Student: Which surface of the target, propanediol dehydratase from Enterococcus, does this 65-residue minibinder cover?

The target sequence is MELELNVRPVVLIYHDNRSSTEDIQFVLYGMEEEKIPYSLEQKNFSTATEAAYVAANTSSLNVGIGYVNNEVVLHYKNLAPETPYQSIQRVVTCPPLILKNFGGNAARLVKGVPFKSIDPMEVKA

The starting binder is SEAQLKRVFRHLLADVRDVAQQGSAKDRAMNRHSIKYWMEEAGDEYPDLYQAFSDLLALFDRLAQ

The two are predicted to dock like this:
């Protein structure tokens, strides 16, 4: 399988051409803190859910993230396409800790450990 | 950075009416939390932006009634 020797197992992140990766920097920090590798790739989808679904089913770690139309979505291989694990609307204005917990949850999904909360009422409590 | 705060303010302002009047309870709670978070990030360092976020929070609360 020589064509696959350079493909590393990563959480795959698809973002469209209208979505700046700077907006999700804290999502990336969350995965880095949990020591799970990721790859960012520009690929155009109409929704974040579709992007995340395709990413999850492409990733050898079975976890995908989509960032489209100011929404970020966490998905997993073989879930129903319209039922992702988590999503955040209005990413650009989202407080960094919530984005970081979302990214940590992508890594925790790889590890099979419990998620951190992304609910502002629970994080504030 | 000041540039980041200004960008965030523009996005919050653009969404303020729709979230306050047509958003779910979850959307309104998150939006209010976000406005307050960025107001505190502006803090004493950017007093004009602090005031702008404070005014936006008051507007949001008024529209959400």
């Amino acid at each position: 399988m020589e064509l696959e020797l350079n493909v590393r197992p990563v959480v795959l992140i698809y973002h469209d051409n209208r979505s700046s990766t700077e907006d999700i920097q804290f999502v990336l920090y969350g995965m880095e803190e949990e020591k799970i590798p990721y790859s960012l790739e520009q690929k155009n989808f109409s929704t974040a859910t579709e992007a995340a679904y395709v990413a999850a089913n492409t990733s050898s770690l079975n976890v995908g993230i989509g960032y489209v139309n100011n929404e970020v979505v966490l998905h997993y291989k073989n879930l129903a396409p319209e039922t992702p694990y988590q999503s955040i609307q209005r990413v650009v204005t989202c407080p960094p800790l919530i984005l970081k917990n979302f990214g940590g949850n992508a890594a925790r999904l790889v590890k099979g450990v419990p998620f951190k909360s992304i609910d502002p009422m629970e994080v504030k409590a | 950075s000041e540039a980041q705060l200004k960008r965030v303010f523009r996005h919050l302002l653009a969404d303020v009416r729709d979230v306050a009047q047509q958003g779910s309870a979850k959307d309104r709670a998150m939006n209010r939390h976000s406005i307050k978070y960025w107001m505190e990030e502006a803090g004493d360092e950017y007093p004009d932006l602090y005031q702008a976020f404070s005014d936006l929070l008051a507007l949001f609360d008024r529209l959400a009634q």

Tutor: It covers a patch running from target R90, in a loop, through V92 and T93 to P95, P96 and I98, along with D23 and P120. The binder's first two helices make the contacts. Every structure and effect here is a prediction, and none rests on a binding measurement. Each variant is built on the baseline, meaning the best design so far, and compared with it.

Student: What does R7Y/H33F/Y37L do? On helix 1, R7 forms a salt bridge with target D23 and touches V92. On helix 2, H33 meets target P95 and P120, and Y37 covers P95 and P96.

Tutor: Predicted affinity is much lower, and the binder cannot be placed reliably. Losing the salt bridge or the tyrosine ring may matter, but the mutations cannot be judged separately.

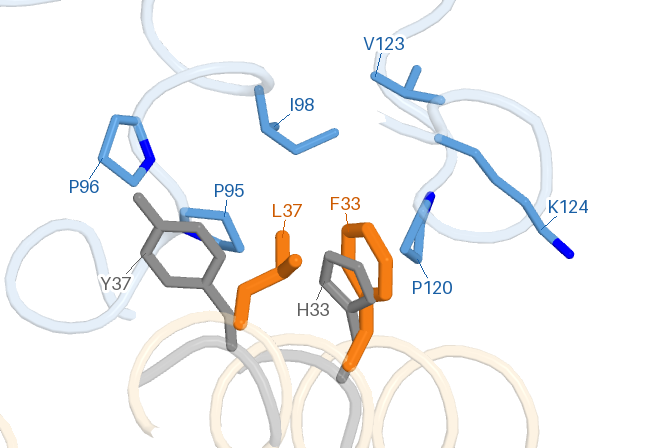
H33F and Y37L near target P95, P96 and P120, with old side chains gray, new ones orange and target residues blue. Here and below, any dashes link polar atoms that lie close in one sampled model; some don't hold up in repeat predictions, and the text doesn't count them.

Student: D27, on helix 2, pairs with target R90. What about D27W?

Tutor: It is computed to be unfavorable. The tryptophan rests against target Q89, while binder V19 loses target R90 and binder H11 loses target T93. A neutral ring probably cannot make up for the charge pair.

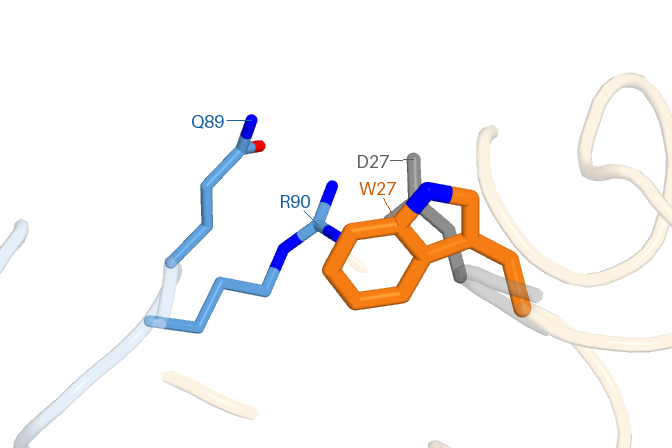
D27W beside target Q89 and R90.

Student: And H33D, where the histidine lies against target P95 and P120?

Tutor: Predicted affinity is lower. Aspartate keeps P120 but loses P95, suggesting that a short, charged side chain suits these nonpolar rings poorly.

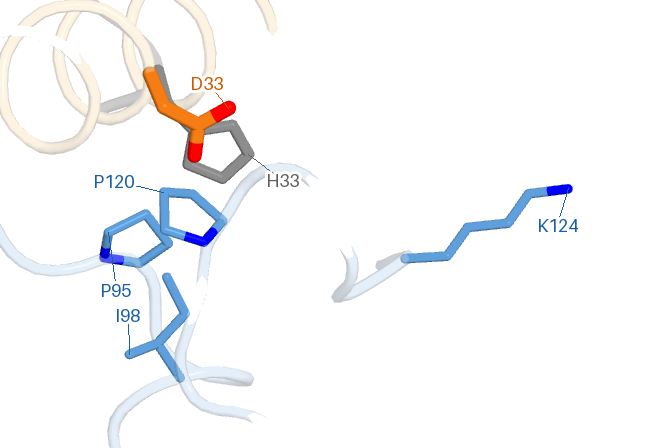
H33D with target P95, I98, P120 and K124.

Student: S34, on helix 2, hydrogen-bonds to the backbone of target T93. How does S34D fare?

Tutor: The mutation is computed to be unfavorable. Aspartate only grazes target R90, T93 and P95, and both that hydrogen bond and binder D27's salt bridge disappear. New contacts from binder M30 and H33 around target M121 apparently do not compensate.

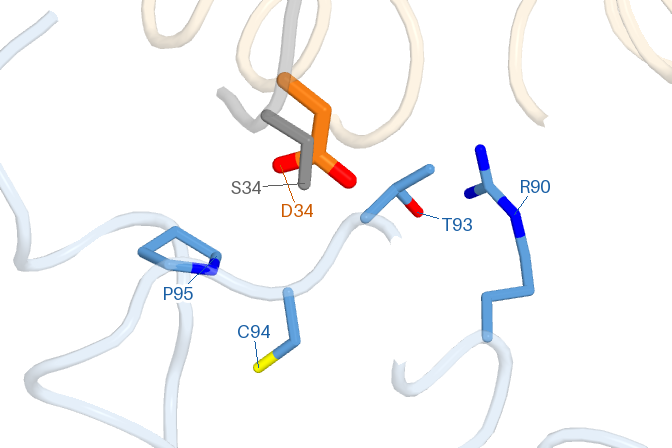
S34D among target R90, T93, C94 and P95.

Student: H33M/S34V/W38N changes that same histidine and serine, plus W38 on helix 2, which bonds to the target's T93 backbone and leans on P96. What happens?

Tutor: Predicted affinity is far lower, with no dependable arrangement of the complex. Valine lacks serine's hydroxyl and asparagine lacks tryptophan's broad face, so neighboring interactions may fail together.

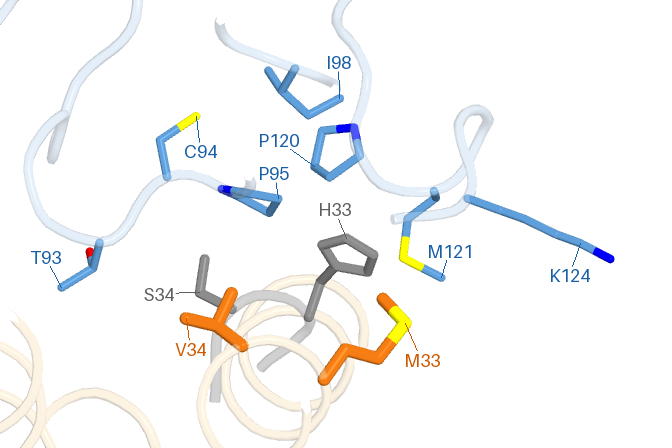
S34V and H33M near target T93, P95 and P120.

Student: What about D15S/H33N/S34K? D15, on helix 1, only brushes target R90, while H33 and S34 hold their proline and backbone contacts.

Tutor: This is computed to be strongly unfavorable. The binder's position is uncertain, so it is only a guess that lysine crowds the serine's site or that asparagine covers the prolines poorly.

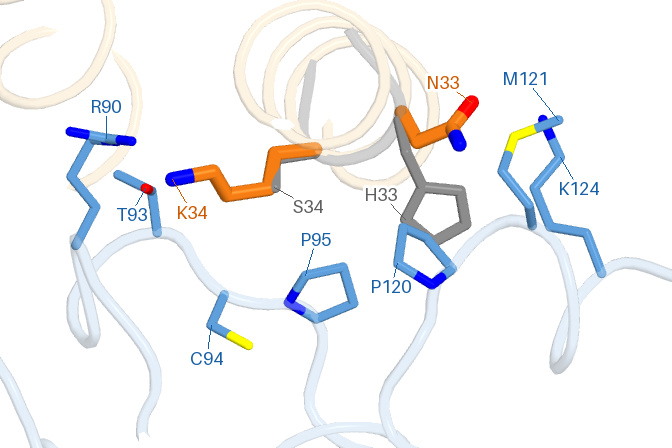
S34K and H33N, laid onto the earlier design's pose, near target T93, P95 and P120.

Student: D27S/H33N/Y37E replaces the partner of target R90 and the rings over target P95. What is the result?

Tutor: Predicted affinity is much lower, and no trustworthy pose emerges. Giving up the salt bridge while putting polar groups over the prolines is a plausible cause.

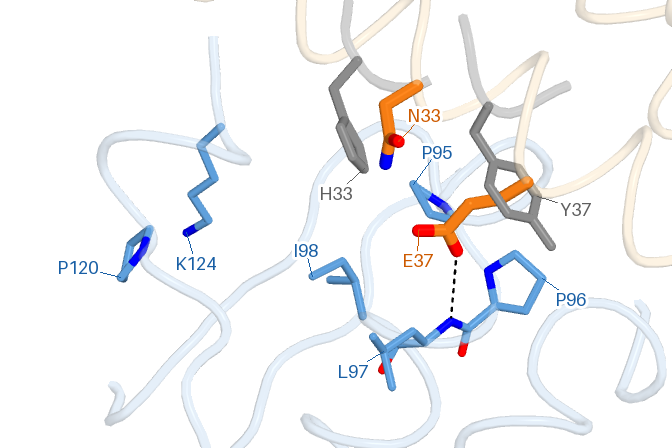
Y37E and H33N near target P95, P96 and P120.

Student: A58 sits on helix 3 and has no lasting contact with the target. What does A58P do?

Tutor: Predicted affinity is higher, and A58P enters the baseline. The proline makes no steady contact either, so the contacts do not explain the gain. Proline usually disrupts helices, which makes this a poor result to generalize from.

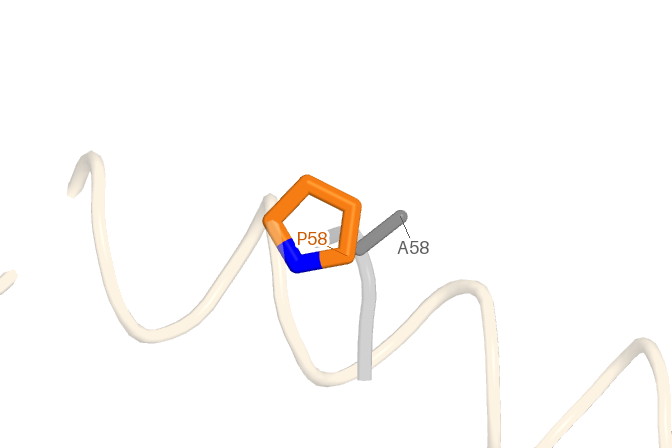
A58P, with no target residue close enough to draw.

Student: And D18E, at a helix 1 position that also lacks a regular partner on the target?

Tutor: It is computed to be unfavorable. Glutamate reaches target R90 to form a salt bridge, and binder D15 gains a hydrogen bond to target T93. However, binder R7 loses target V92, and binder V8 and H11 lose T93. That packing seems worth more than the new polar contacts.

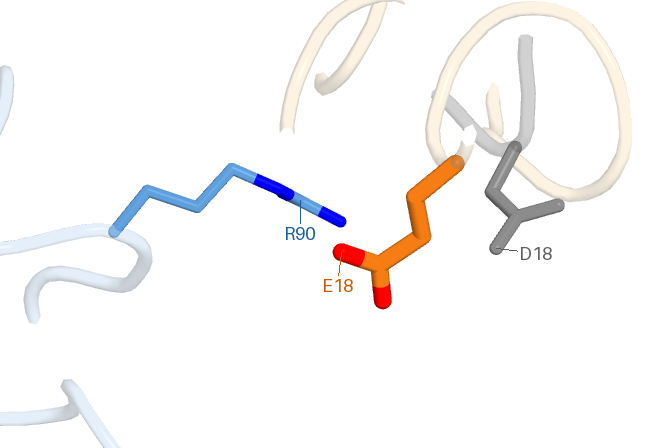
D18E beside target R90.

Student: How about V19A/S34K/Y37W? On the target, helix 1's V19 touches R90, the serine bonds to T93, and the tyrosine covers P95 and P96.

Tutor: Predicted affinity is far lower, and the binder shifts. Alanine makes no steady contact, lysine bonds to target T93 and touches P95, and tryptophan meets P95, L97, K124 and A125 but misses P96. Helix 1 gains polar contacts, yet binder D27's salt bridge breaks. The bulkier residues may push the binder out of its seat.

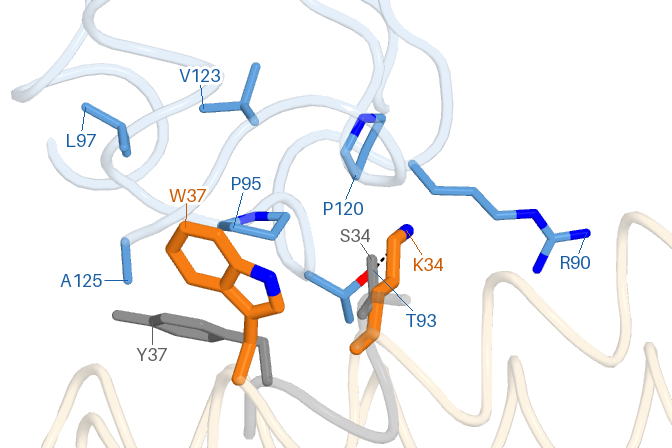
Y37W and S34K with target T93, P95, L97 and A125.

Student: What if Y37I alone replaces the ring over target P95 and P96?

Tutor: That is computed to be strongly unfavorable. Isoleucine touches target P95 and A125 but not P96, and binder H11 and D15 lose their packing against target T93 and R90, respectively. A short, branched side chain probably cannot span the proline pair.

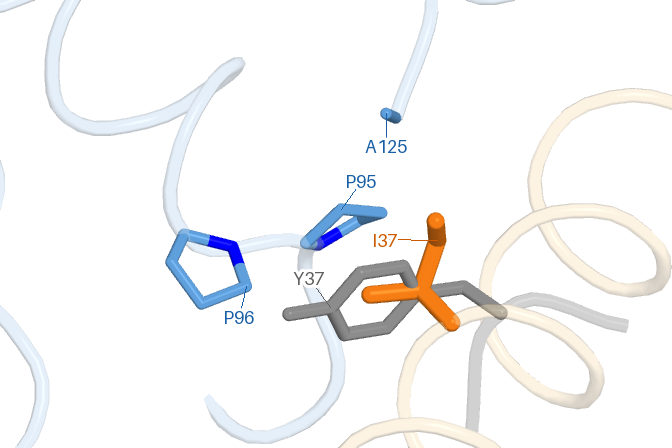
Y37I near target P95, P96 and A125.

Student: W38 bonds to the backbone of target T93 and lies against P96. What does W38Y do?

Tutor: Predicted affinity is lower. Tyrosine rests on target T93 and bonds to the C94 backbone instead, leaving P96. Tryptophan's shape seems to supply a combination of bond and packing that this smaller ring cannot reproduce.

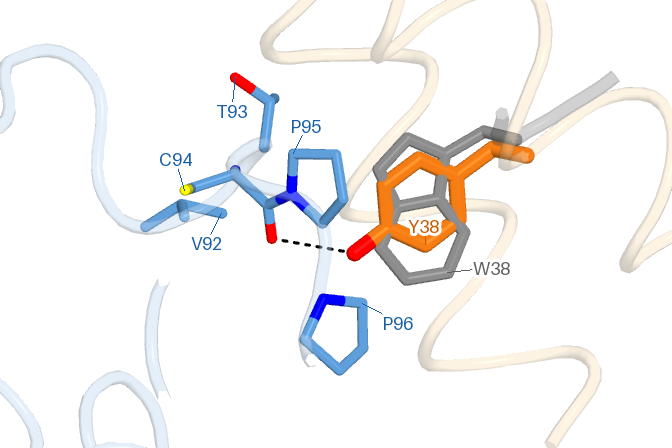
W38Y with target T93, C94 and P96.

Student: And D27V, at the salt bridge with target R90?

Tutor: The change is computed to be unfavorable. Valine hardly reaches R90, which now pairs with binder D15. Together with D27W, this suggests that the negative charge is particularly useful at position 27.

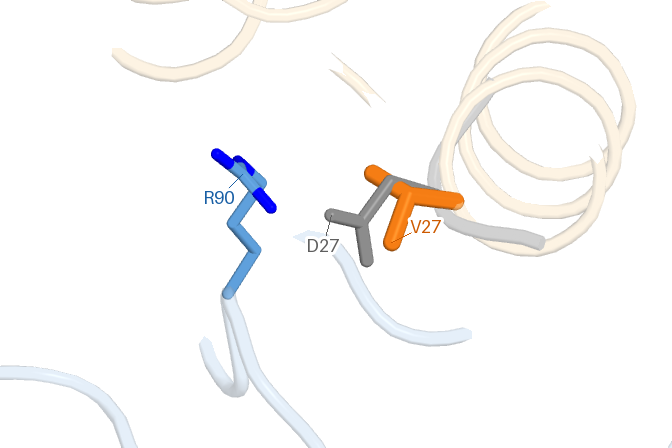
D27V beside target R90.

Student: K26S/N31F/H33F falls entirely on helix 2. K26 and N31 have no persistent target contacts, and H33 touches target P95 and P120. How does it fare?

Tutor: Predicted affinity is higher, so all three join the baseline. S26 stays free of the target, F31 lies against target R90, and F33 meets target P95, P120 and K124. Binder S34 also gains target P95, while binder M30 loses I98. The phenyl rings plausibly suit the prolines and arginine's long side chain, though no single mutation can take the credit.

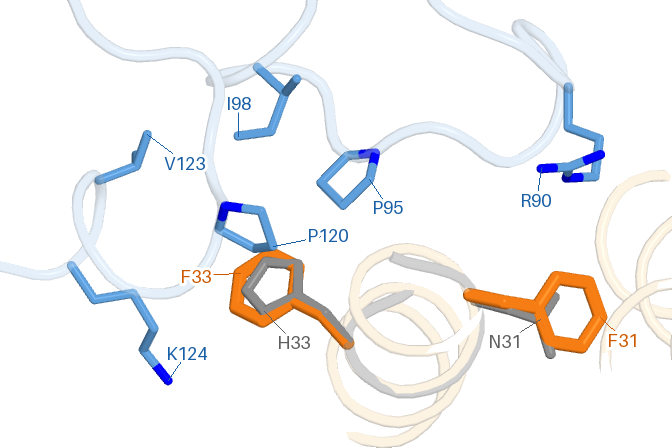
H33F and N31F with target R90, P95, P120 and K124.

Student: What about D27Y/F33R/W38M? On the target, these positions hold the R90 salt bridge, the P95 and P120 packing, and the T93 and P96 contacts.

Tutor: Predicted affinity is much lower, and the complex has no reliable geometry. Removing a charge pair, a ring and a backbone hydrogen bond at once probably leaves too little to position the binder.

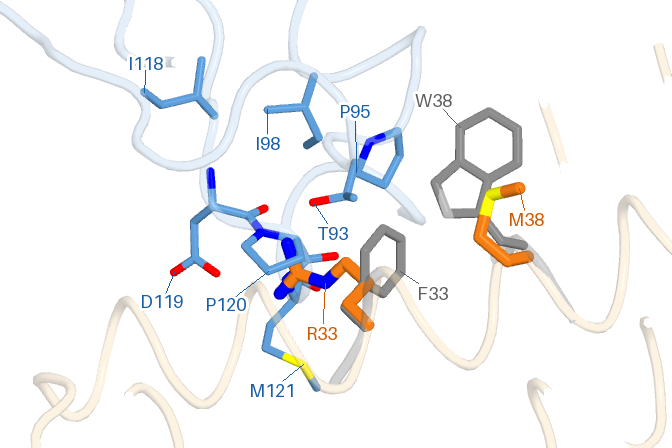
F33R and W38M, laid onto the earlier design's pose, near target T93, P95 and P120.

Student: S54, on helix 3, makes no sustained contact with the target. What does S54K do?

Tutor: Predicted affinity is essentially unchanged, and the baseline keeps serine. Lysine finds no partner on the target. Binder M30 and F33 pick up target I98, with no evident benefit.

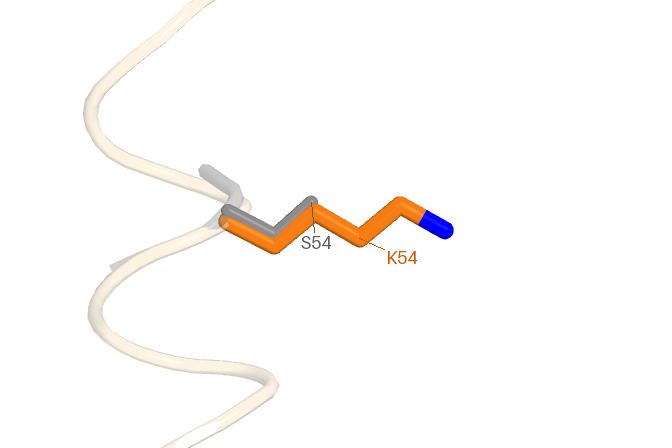
S54K, with no target residue near enough to show.

Student: How does Y37E fare by itself, in place of the ring on target P95 and P96?

Tutor: It is computed to be unfavorable. Glutamate still touches both prolines and bonds to the backbone of target L97, and the binder's N-terminus gains contacts with target E22 and D23. But binder D15, V19 and D27 all lose target R90, so the cost may lie across the interface from the mutation.

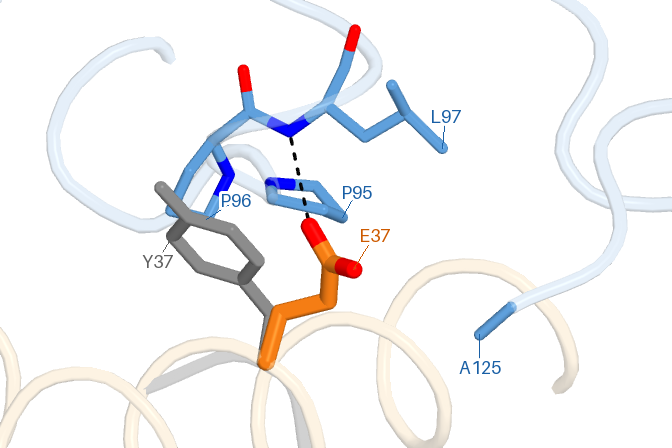
Y37E near target P95, P96 and L97, with the old binder laid onto the new pose.

Student: And L59K, on helix 3, where the leucine has no steady target contact?

Tutor: This one is computed to be favorable and is carried into the baseline. Lysine does not engage the target either, so the contacts leave the improvement unexplained.

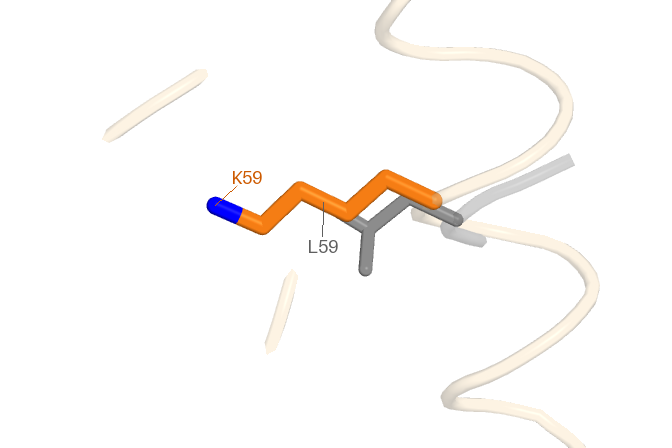
L59K, with no target residue within drawing range.

Student: L12, on helix 1, rests against target T93. What about L12F?

Tutor: Predicted affinity stays about the same, so leucine remains. Phenylalanine also touches T93, while binder H11 loses that residue and binder W38 loses target P96. The extra bulk appears tolerated without adding anything.

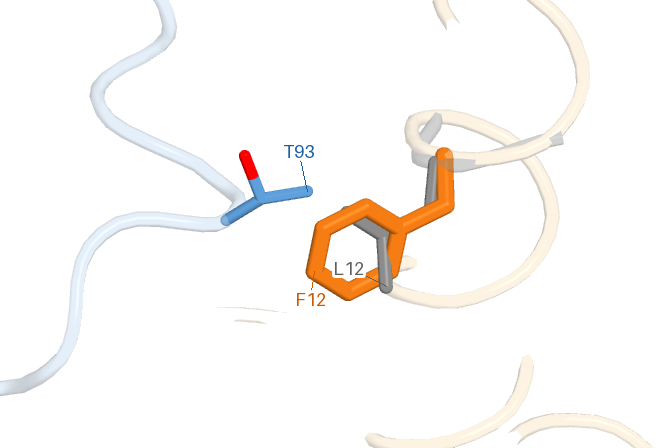
L12F beside target T93.

Student: Which design comes out best overall?

Tutor: The one carrying K26S/N31F/H33F/A58P/L59K. Its predicted affinity is much higher than the starting binder's, and its interface is modelled with confidence.

Its sequence is SEAQLKRVFRHLLADVRDVAQQGSASDRAMFRFSIKYWMEEAGDEYPDLYQAFSDLLPKFDRLAQ

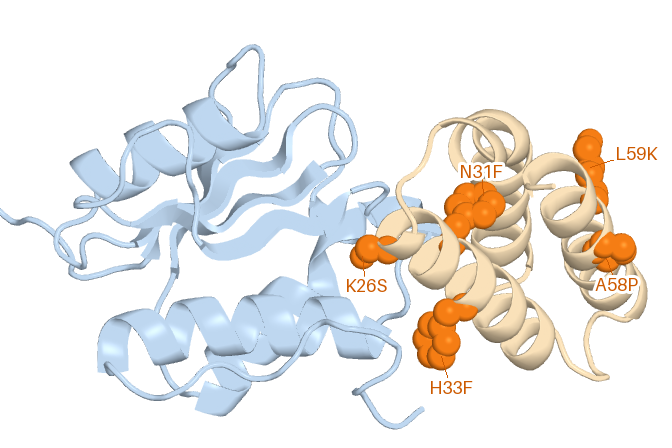
The whole final complex, with the target pale blue, the binder pale orange and side chains that differ from the start as orange spheres.

Student: So what does this target want from a binder?

Tutor: The predictions favor a helix 2 that hydrogen-bonds to the backbone of target T93 through a small serine at 34 and a tryptophan at 38. They favor aromatic rings over the target's prolines, with binder Y37 across P95 and P96 and binder F33 against P95 and P120. At target R90, they favor aspartate at 27, with packing from binder D15, V19 and F31. The evidence for F31 and F33 comes from a combined mutation that also includes K26S.

On helix 1, the best design keeps R7 paired with target D23, and V8, H11 and L12 against the target's V92 and T93 patch, though these are less well tested. P58 and K59 on helix 3 are computed to help without steady contact.

The predictions argue against aspartate at 33 or 34, against trading the ring at 37 for a branched or acidic side chain, against a smaller ring at 38, and against removing the charge at 27. They also discourage adding a salt bridge or hydrogen bond at the expense of existing contacts around target R90, V92 and T93.